The target is small ribosomal subunit protein uS19: MARAVWKGPFVDPSLLKKIGKLKDQSTKKPIKTWARNSTITPDFVGISFLIHNGKKFIPITISDEMVGHKLGEFAPTRQFAGHTPADKKAAAEKTPASKPGEKK

The starting antibody Fv, numbered sequentially along each chain, is: VH: QVQLVQSGAEMKKPGASVKVSCKASGYTFTSHLIHWVRQAPGQGLEWMGWIGPKYGKTNYAQKFQDWVTMTRDTSINTAYMELRLRSDDTAVYYCARMVNTPNGAMLPDWGQGTLVTVSS VL: DIQMTQSPSFLSASVGDRVTITCRASQGIDAFFAWYQQKPGKAPKLLIYAIDYLHRGVPSRFGGSGSGTEFTLTISSLQPEDFATYYCQQHYSSPWTFGPGTKVEIK

Computed backbone of the complex, before any changes:
Amino acid sequence: MARAVWKGPFVDPSLLKKIGKLKDQSTKKPIKTWARNSTITPDFVGISFLIHNGKKFIPITISDEMVGHKLGEFAPTRQFAGHTPADKKAAAEKTPASKPGEKK
Amino acid sequence: QVQLVQSGAEMKKPGASVKVSCKASGYTFTSHLIHWVRQAPGQGLEWMGWIGPKYGKTNYAQKFQDWVTMTRDTSINTAYMELRLRSDDTAVYYCARMVNTPNGAMLPDWGQGTLVTVSS
Amino acid sequence: DIQMTQSPSFLSASVGDRVTITCRASQGIDAFFAWYQQKPGKAPKLLIYAIDYLHRGVPSRFGGSGSGTEFTLTISSLQPEDFATYYCQQHYSSPWTFGPGTKVEIK
């Protein structure tokens, strides 16, 4: 049974270690990670990540609005192109009845 | 429509400071980093740093670390870049909004630029 | 710091030509890469981000490709409104850096 600590914001310990090492470097290169379930903290702001989406790494730079969300939310297993041209193609391969209008 | 509207041109002497403003509209100001980029006359683009408006976190290029201060006022959706000027700081100064997409990060929205002329 | 270079520095071409601009990074930058267009007196305009994704509203004649340290911008059929300077940019590591630019002129 998960405890309040476990149900609280999970932050991947290996990411914390990598972020800690970045402050010892003059040049902060991106952190490559598979830890899609890690919560983004304010310390992450401005850090660049390569986040695995199951197929490839997505290049993301953390901004303020991302704090409190999970890394994987910004490297979805389905790609969005912003405008509908890619959504039109994706609708042809993904169920068109799906409601891609996410919470936002 | 996203807009970044910058303050007007400035003429300054070496040793003075300039504070360029960047007023944002058409989006939630606290949700996106604001980058500052300058361009000397006839030259390319030079990144200066960014500010995160919600938490006030900044990151400056090392070249500017002791010379620039980036701030914001969230009550009026405005970012500021203040620079203590030297004779080679004549440039157009831009602000730009960073956006993350499912395909990656980008700088899609730029202010119109602010010319700062430094003359002795 | 990561240096970005561009080739050519200047390019003279006719309307309808296929134009290719190359950008090279001094080290691998993954997909932290973008192309911008800038016209005189104007701010840079984002064309392409993450190597090959067209920004919204950018004409389909623009395309990006590349990986690692070498990246290419292609204009498949040059139009009169494409006269501009083109900049590549890395955001792999601080400081973010731009290429020196490629100026495209019409013959």
């Amino acid at each position: 049974m998960a405890r309040a600590v476990w149900k609280g914001p999970f932050v991947d310990p290996s990411l914390l270690k990598k972020i800690g090492k970045l402050k010892d470097q003059s040049t902060k290169k991106p952190i490559k990670t598979w830890a899609r379930n890690s919560t983004i903290t304010p310390d992450f702001v401005g850090i660049s990540f390569l986040i695995h989406n199951g197929k490839k790494f997505i290049p993301i730079t953390i901004s303020d609005e991302m704090v409190g969300h999970k890394l994987g939310e910004f490297a979805p297993t389905r790609q969005f192109a912003g405008h509908t041209p890619a959504d039109k193609k994706a609708a042809a391969e993904k169920t068109p009845a799906s409601k891609p209008g996410e919470k936002k | 429509q996203v807009q970044l509207v910058q303050s007007g041109a400035e003429m300054k002497k070496p040793g003075a400071s300039v504070k360029v403003s960047c007023k944002a509209s058409g989006y939630t100001f606290t949700s996106h980093l604001i980058h500052w980029v300058r361009q000397a006359p006839g030259q390319g683009l030079e990144w200066m740093g960014w500010i995160g408006p919600k938490y006030g976190k900044t990151n400056y290029a090392q070249k500017f670390q002791d010379w620039v201060t980036m701030t914001r006022d969230t009550s009026i959706n405005t970012a500021y870049m203040e620079l203590r000027l030297r004779s080679d700081d004549t440039a157009v100064y831009y602000c730009a909004r960073m956006v993350n997409t499912p395909n990656g990060a980008m700088l899609p929205d730029w202010g119109q630029g602010t010319l700062v002329t430094v003359s002795s | 710091d990561i240096q970005m270079t561009q080739s050519p520095s200047f390019l003279s071409a006719s309307v309808g030509d296929r134009v290719t601009i190359t950008c090279r990074a001094s080290q691998g930058i993954d997909a932290f890469f973008a192309w911008y267009q800038q016209k005189p007196g104007k701010a840079p305009k984002l064309l392409i981000y993450a190597i090959d994704y067209l920004h919204r509203g950018v004409p389909s004649r623009f395309g990006g490709s590349g990986s690692g340290t070498e990246f290419t911008l292609t204009i498949s059929s040059l139009q009169p409104e494409d006269f501009a300077t083109y900049y590549c940019q890395q955001h792999y590591s601080s400081p973010w850096t731009f290429g020196p630019g490629t100026k495209v002129e019409i013959k």

Every structure and outcome here is a computed prediction, not a measurement.

What happens with heavy-chain Thr30Val and light-chain Arg56Ile/Ser94Asn? Thr30 grazes target Asp64, Ser94 grazes target Thr27 and Lys28, and Arg56 has no lasting contact.

Result: The modelled interface is essentially unchanged, and the starting design stays. The replacements are just as peripheral.

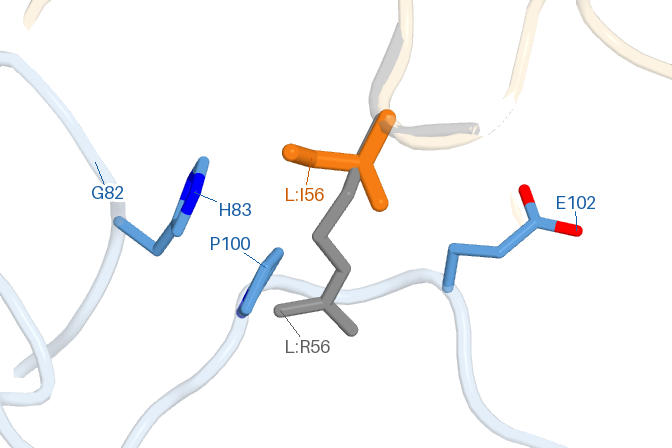
Light-chain Arg56Ile is overlaid near target Pro100 and Glu102, with the old side chain gray, the new one orange and target residues blue. Only one of the repeated predictions is pictured each time, with dashes for its possible hydrogen bonds; the description keeps to bonds found in a majority of the models.

What about heavy-chain Thr101Gly with light-chain Ser93Lys? Thr101 brushes target Ile60 and Phe74, and Ser93 brushes target Thr27 to Lys29.

Result: The modelled interface improves, and both substitutions are kept. Lys93 rests against Thr27 and Lys29, Gly101 only skims Ile60, and heavy-chain Tyr55 gains a backbone hydrogen bond to target Asp64. Longer reach at 93 or less bulk at 101 could be responsible.

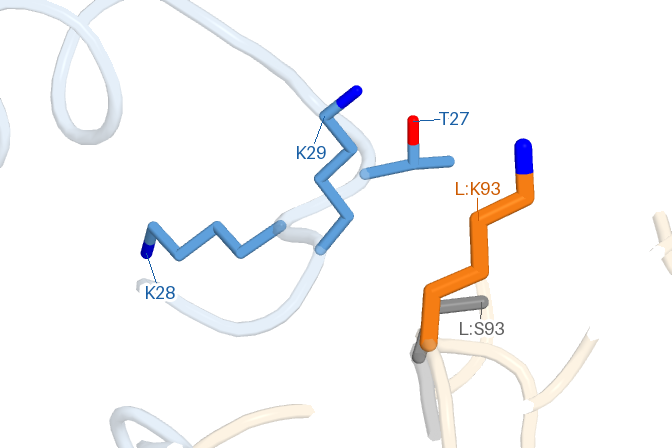
Light-chain Ser93Lys is shown with target Thr27, Lys28 and Lys29.

How does heavy-chain Ser31Pro fare with light-chain Leu54Ala? Ser31 makes a backbone hydrogen bond to target Ser63 and touches Glu65; Leu54 has no steady partner.

Result: The variant is predicted to bind worse and is dropped. Pro31 exchanges the Ser63 bond for a backbone bond with Glu65, and Ala54 stays clear. Proline's rigidity may suit this loop poorly.

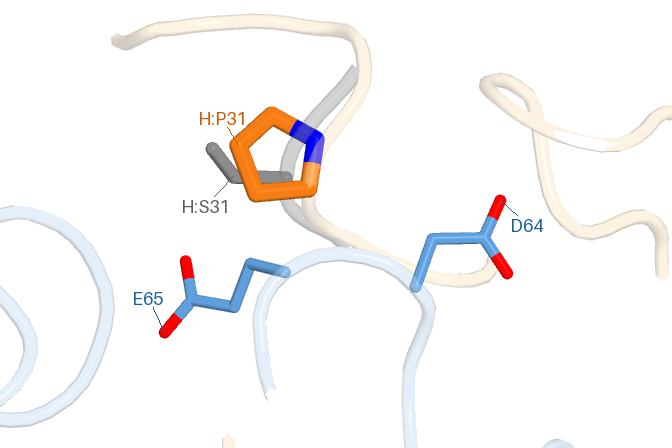
Heavy-chain Ser31Pro is overlaid beside target Asp64 and Glu65.

What does heavy-chain Met98Gln/Asn100Ser do? In CDR-H3, Met98 lies against target Thr61, while Asn100 hydrogen-bonds to that residue's backbone and touches target Ile60.

Result: The modelled interface deteriorates, so the pair is discarded. Ser100 keeps the bond but loses Ile60, and Gln98 hardly reaches Thr61. Losing methionine's nonpolar contact may matter, though backbone bonds also rearrange elsewhere.

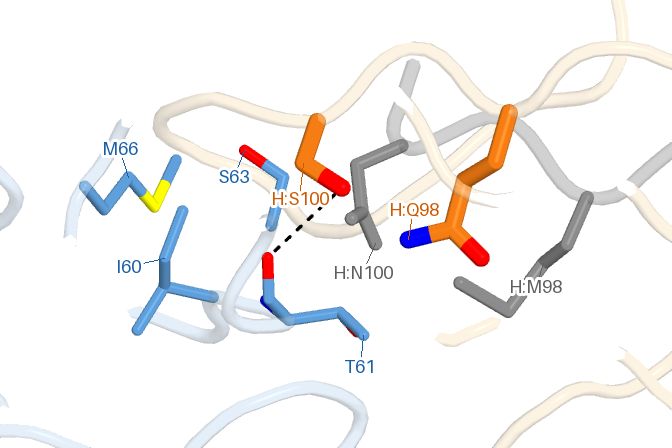
Heavy-chain Met98Gln/Asn100Ser is shown with target Ile60 and Thr61.

What follows from heavy-chain Pro53Leu/Asn100Asp and light-chain Asp30Leu? Pro53 grazes target Asp64, Asn100 engages target Ile60 and Thr61, and Asp30 touches target Leu50.

Result: The set is predicted to be very harmful and is abandoned. No reliable binding arrangement emerges, so contacts cannot explain why. One possibility is that aspartate cannot donate a side-chain hydrogen bond to Thr61's backbone.

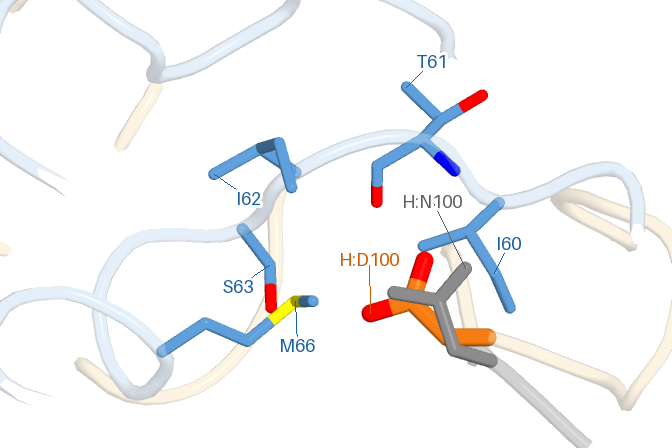
Heavy-chain Asn100Asp is overlaid near target Ile60 and Thr61.

What comes of heavy-chain Tyr55Ile with light-chain Tyr92Asn? Tyr55 lies against target Pro42, Asp64 and Val67, and Tyr92 against target Lys29 and Pro30.

Result: The pair is expected to reduce affinity and is not kept. Ile55 retains only its backbone bond to Asp64, and Asn92 only Pro30. The broad rings probably cover these patches better than smaller side chains.

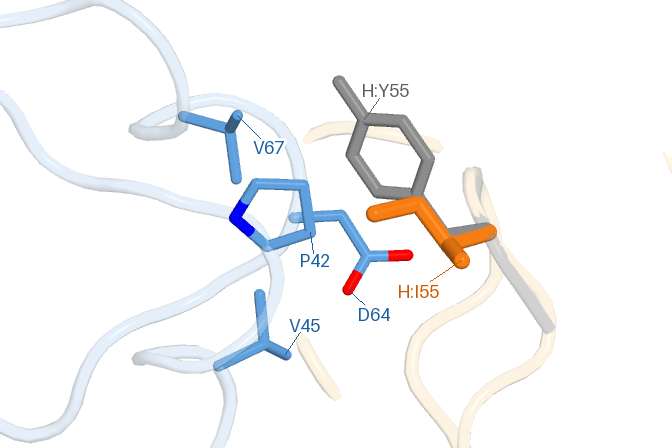
Heavy-chain Tyr55Ile is overlaid among target Pro42, Asp64 and Val67.

And light-chain Ala31Trp/Phe32Lys/Trp96Phe? Ala31 touches target Pro59, Phe32 spans target Pro30, Ser48, Leu50 and Pro59, and Trp96 skims target Thr61.

Result: Predicted binding is far worse, and the set is rejected. The complex cannot be modelled with confidence, but added bulk and charge plausibly clash with this largely nonpolar patch.

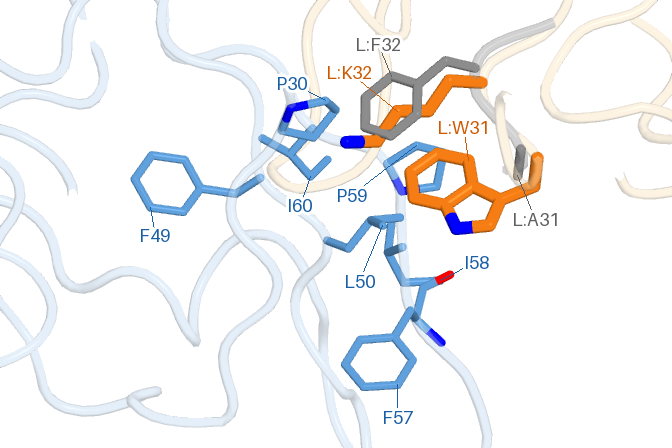
Light-chain Ala31Trp/Phe32Lys is overlaid near target Pro30, Leu50 and Pro59.

How does heavy-chain Ser31Asp/His32Asn/Asn100Ser play out? Ser31 and, faintly, His32 contact target Ser63 and Glu65; Asn100 engages target Ile60 and Thr61.

Result: The trio is expected to enhance affinity and becomes the best design so far. Asp31 bonds backbone to backbone with Glu65 despite their like charges, Asn32 stays marginal, and Ser100 keeps the Thr61 bond. Heavy-chain Pro102 gains target Pro76 as the binder resettles. Ser100's presence here makes Gln98 the likelier culprit in the earlier pairing.

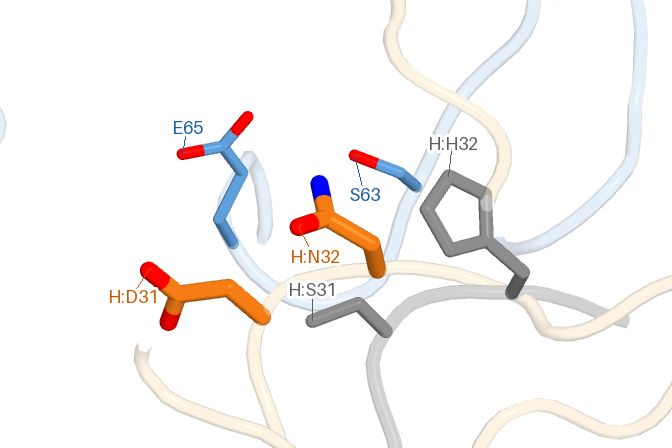
Heavy-chain Ser31Asp/His32Asn is shown with target Ser63 and Glu65.

What about heavy-chain Asn32His with light-chain Lys93Ser/Ser94Thr? Asn32 skims target Ser63 and Glu65, Lys93 touches target Lys29, and Ser94 grazes target Lys28.

Result: This step is predicted to be harmless, without gain, and is not adopted. His32 remains marginal and Ser93 still touches Lys29. Thr94 hydrogen-bonds to Lys28's backbone, perhaps offset by heavy-chain Lys57 losing its bond to target Val45.

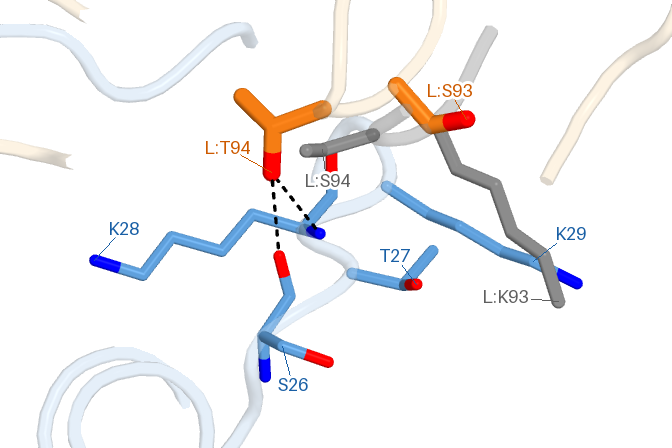
Light-chain Lys93Ser/Ser94Thr is shown along target Ser26 to Lys29.

What does heavy-chain Gly52Thr do alongside light-chain Arg56Leu? Gly52 lightly touches target Asp64, and Arg56 target Asp87.

Result: The modelled interface deteriorates, and neither is kept. Leu56 has no steady contact. Thr52 reaches target Val45, but heavy-chain Trp50 and Lys57 lose it, suggesting that a side chain here crowds its neighbours.

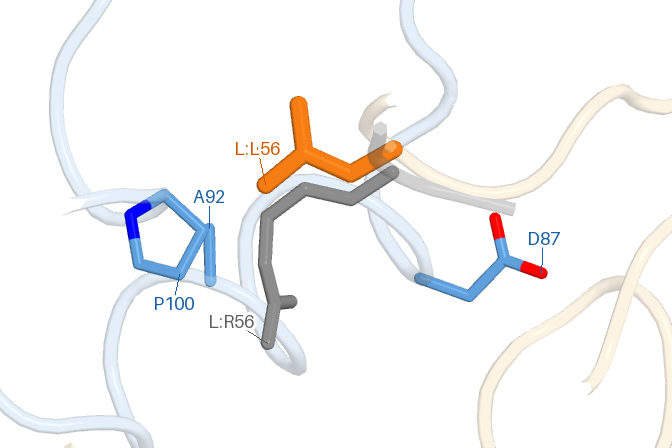
Light-chain Arg56Leu is shown near target Asp87, Ala92 and Pro100.

How does light-chain Ala31Gly/Tyr92Glu turn out? Ala31 now only grazes target Pro59, while Tyr92 covers target Lys29 and Pro30.

Result: The variant is predicted to bind worse and is set aside. Gly31 still grazes Pro59. Glu92 keeps Pro30 but loses Lys29 despite their opposite charges, suggesting that the ring matters more than charge.

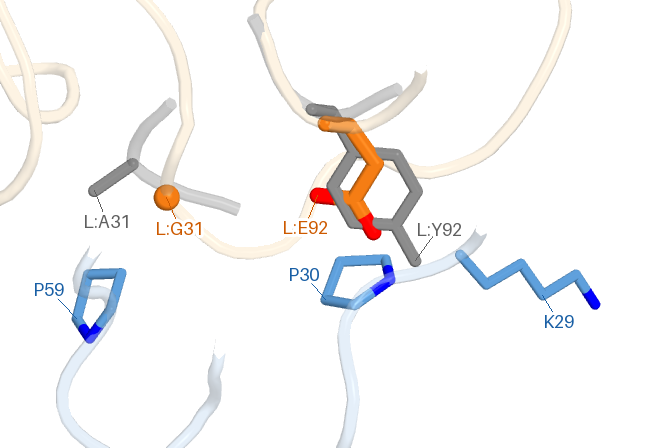
Light-chain Ala31Gly/Tyr92Glu is shown with target Lys29, Pro30 and Pro59.

What happens with heavy-chain Gly101Tyr and light-chain Asp30Gly? Gly101 skims target Pro59, Ile60 and Met66; Asp30 touches target Leu50.

Result: The pair is predicted to be harmful and is dropped. Tyr101 reaches target Lys88 and Ala92, bonding to Lys88's backbone, while Gly30 loses Leu50. Contacts with the target's probably flexible tail may be worth little.

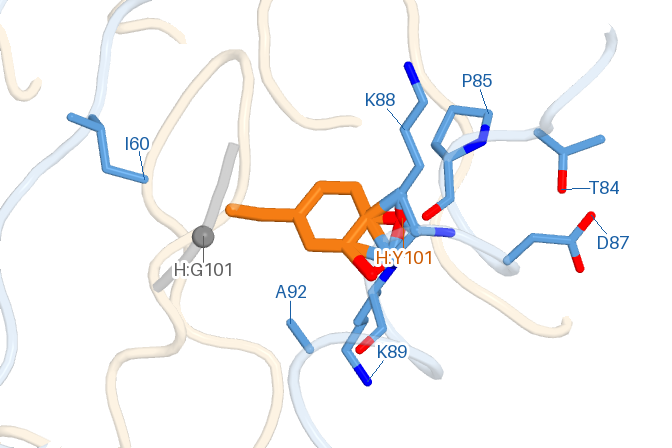
Heavy-chain Gly101Tyr is shown with target Ile60, Lys88 and Ala92.

What about heavy-chain Lys54Arg with light-chain Lys93Gln? Lys54 touches target Asp64 and bonds to it through its backbone; Lys93 touches target Lys29.

Result: The modelled interface improves, and both carry forward. Arg54 adds a hydrogen bond to Asp64's backbone, and Gln93 contacts target Thr27 as well as Lys29. Removing a positive charge beside the target's lysines may also help.

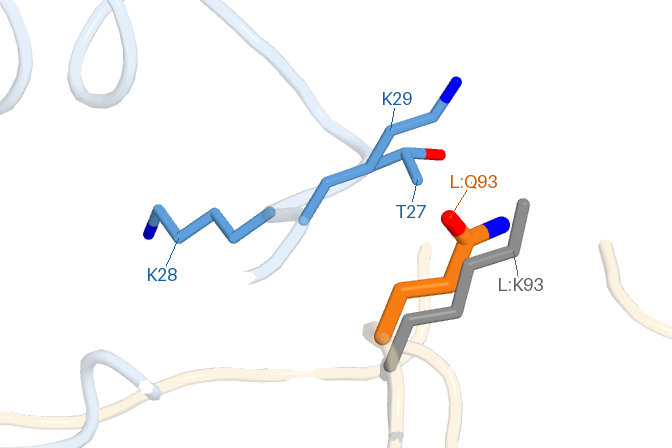
Light-chain Lys93Gln is shown with target Thr27, Lys28 and Lys29.

What comes of heavy-chain Trp50Tyr/Pro102Asp and light-chain Phe32Met? On the target, Trp50 covers Val45 and Gly46, Pro102 meets Phe74 and Pro76, and Phe32 spans Pro30, Ser48, Leu50 and Pro59.

Result: This variant is predicted to bind better and becomes the best design so far. Tyr50 hydrogen-bonds to Gly46's backbone, Asp102 makes only glancing contacts, and Met32 keeps just Pro59. Heavy-chain Asp31 and Tyr55 gain backbone bonds to target Asp64, while Arg54 and Lys57 lose hydrogen bonds. With so much lost, the contacts explain the gain only partly.

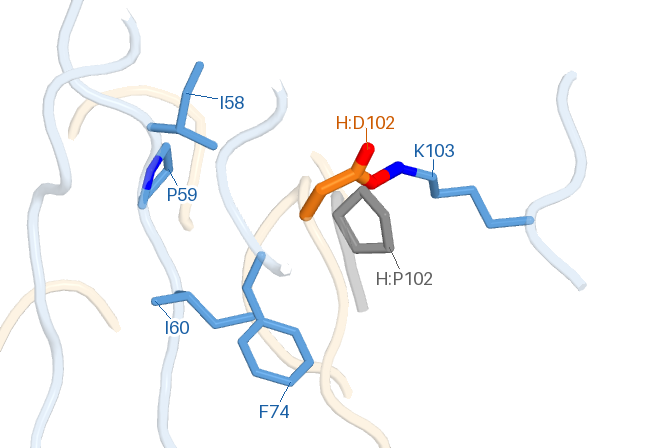
Heavy-chain Pro102Asp is overlaid near target Ile58, Pro59, Ile60 and Phe74.

How does heavy-chain Ser100Tyr fare with light-chain Asp30Leu/Leu54Arg? Ser100 bonds to target Thr61's backbone, Asp30 now grazes target Leu50, and Leu54 touches target Pro100.

Result: The modelled interface deteriorates sharply, and the set is discarded. Tyr100 lies against target Ile60 and Met66 but forfeits the bond, Leu30 meets Leu50, and light-chain Arg54 loses Pro100. Nonpolar contact seems a poor replacement for the Thr61 bond.

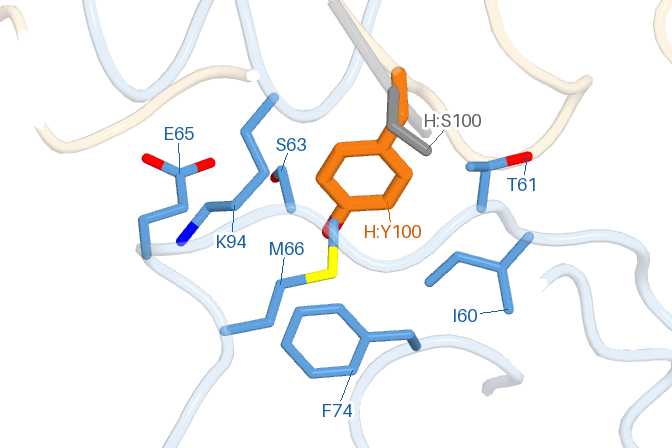
Heavy-chain Ser100Tyr is overlaid near target Ile60, Thr61 and Met66.

And heavy-chain Arg54Tyr with light-chain Tyr92Met? Arg54 touches and backbone-bonds to target Asp64; Tyr92 rests on target Pro30.

Result: The pair is expected to reduce affinity and is not kept. Both positions retain their contacts, though heavy-chain Asp31 loses its Asp64 bond. Giving up the positive charge near Asp64, or the ring against Pro30, may contribute.

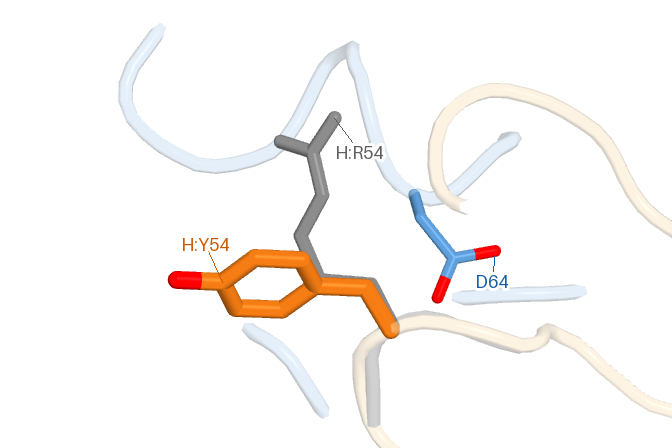
Heavy-chain Arg54Tyr is overlaid beside target Asp64.

What does heavy-chain Gly52Pro do with light-chain Tyr92Leu? Gly52 skims target Val45 and Asp64, and Tyr92 rests on target Pro30.

Result: The pair is predicted to be very harmful and is rejected. No trustworthy complex forms in the model. Proline may crowd or distort CDR-H2, and the ring at 92 is again missing.

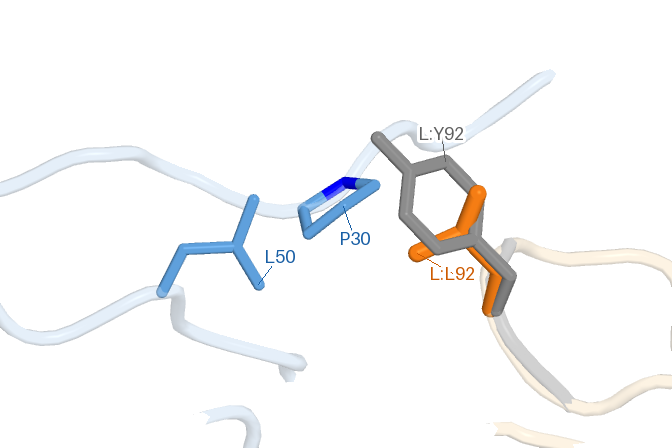
Light-chain Tyr92Leu is overlaid near target Pro30 and Leu50.

What follows from heavy-chain Leu33Phe/Asn59Glu and light-chain Ser94Asp? Leu33 touches target Ser63. Asn59 and Ser94 both touch target Lys28, Ser94 with a backbone hydrogen bond.

Result: The variant is predicted to bind far worse and is dropped. Phe33 spreads over target Val45, Gly46, Ser63 and Asp64, and Glu59 forms a salt bridge with Lys28. However, Asp94 loses the backbone bond, heavy-chain Asp31 loses its bonds to target Asp64 and Glu65, and heavy-chain Tyr50 no longer rests on Gly46. The larger ring may wedge the surfaces apart.

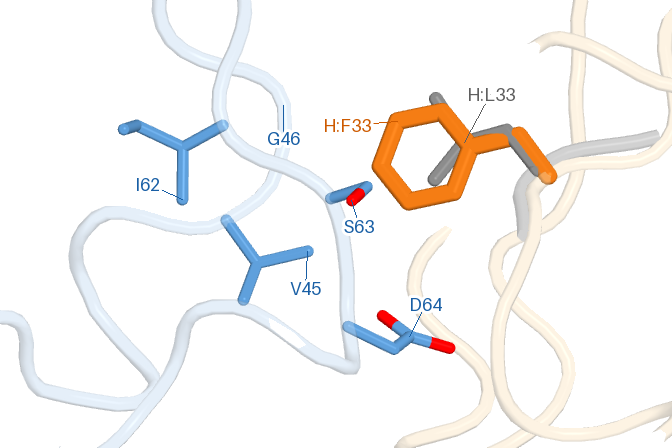
Heavy-chain Leu33Phe is overlaid among target Val45, Gly46, Ser63 and Asp64.

The best design overall carries heavy-chain Ser31Asp/His32Asn/Trp50Tyr/Lys54Arg/Asn100Ser/Thr101Gly/Pro102Asp and light-chain Phe32Met/Ser93Gln. It has a confidently modelled interface and is predicted to bind far better than the start.

Its sequence is: VH: QVQLVQSGAEMKKPGASVKVSCKASGYTFTDNLIHWVRQAPGQGLEWMGYIGPRYGKTNYAQKFQDWVTMTRDTSINTAYMELRLRSDDTAVYYCARMVSGDNGAMLPDWGQGTLVTVSS VL: DIQMTQSPSFLSASVGDRVTITCRASQGIDAMFAWYQQKPGKAPKLLIYAIDYLHRGVPSRFGGSGSGTEFTLTISSLQPEDFATYYCQQHYQSPWTFGPGTKVEIK

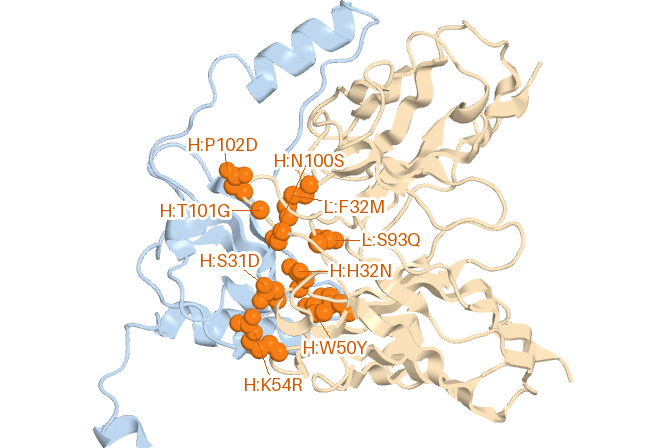
The final complex shows the target in pale blue, the binder in pale orange and the substituted side chains as orange spheres.

What does this target want from a binder? Because substitutions come in groups, each preference is an inference. On the heavy chain, the predictions favor backbone hydrogen bonds from Asp31 to target Asp64 and Glu65, a basic residue at 54 beside Asp64, and Tyr55 over target Pro42 and Val67. Tyr50 bonds to target Gly46, and Lys57 forms a salt bridge with target Asp43. Target Thr61 is best served by Met98 and a small hydrogen-bond donor at 100.

On the light chain, they favor a nonpolar residue at 32 against target Pro59, tyrosine at 92 against target Pro30, and neutral polar residues at 93 and 94 along target Thr27 to Lys29.

They disfavor added bulk at heavy-chain 33, 52, 100 and 101, proline at heavy-chain 31, and replacing light-chain Asp30 or either tyrosine at heavy-chain 55 and light-chain 92. Extra contacts that come at the cost of hydrogen bonds to the target's backbone are often predicted to be a poor trade.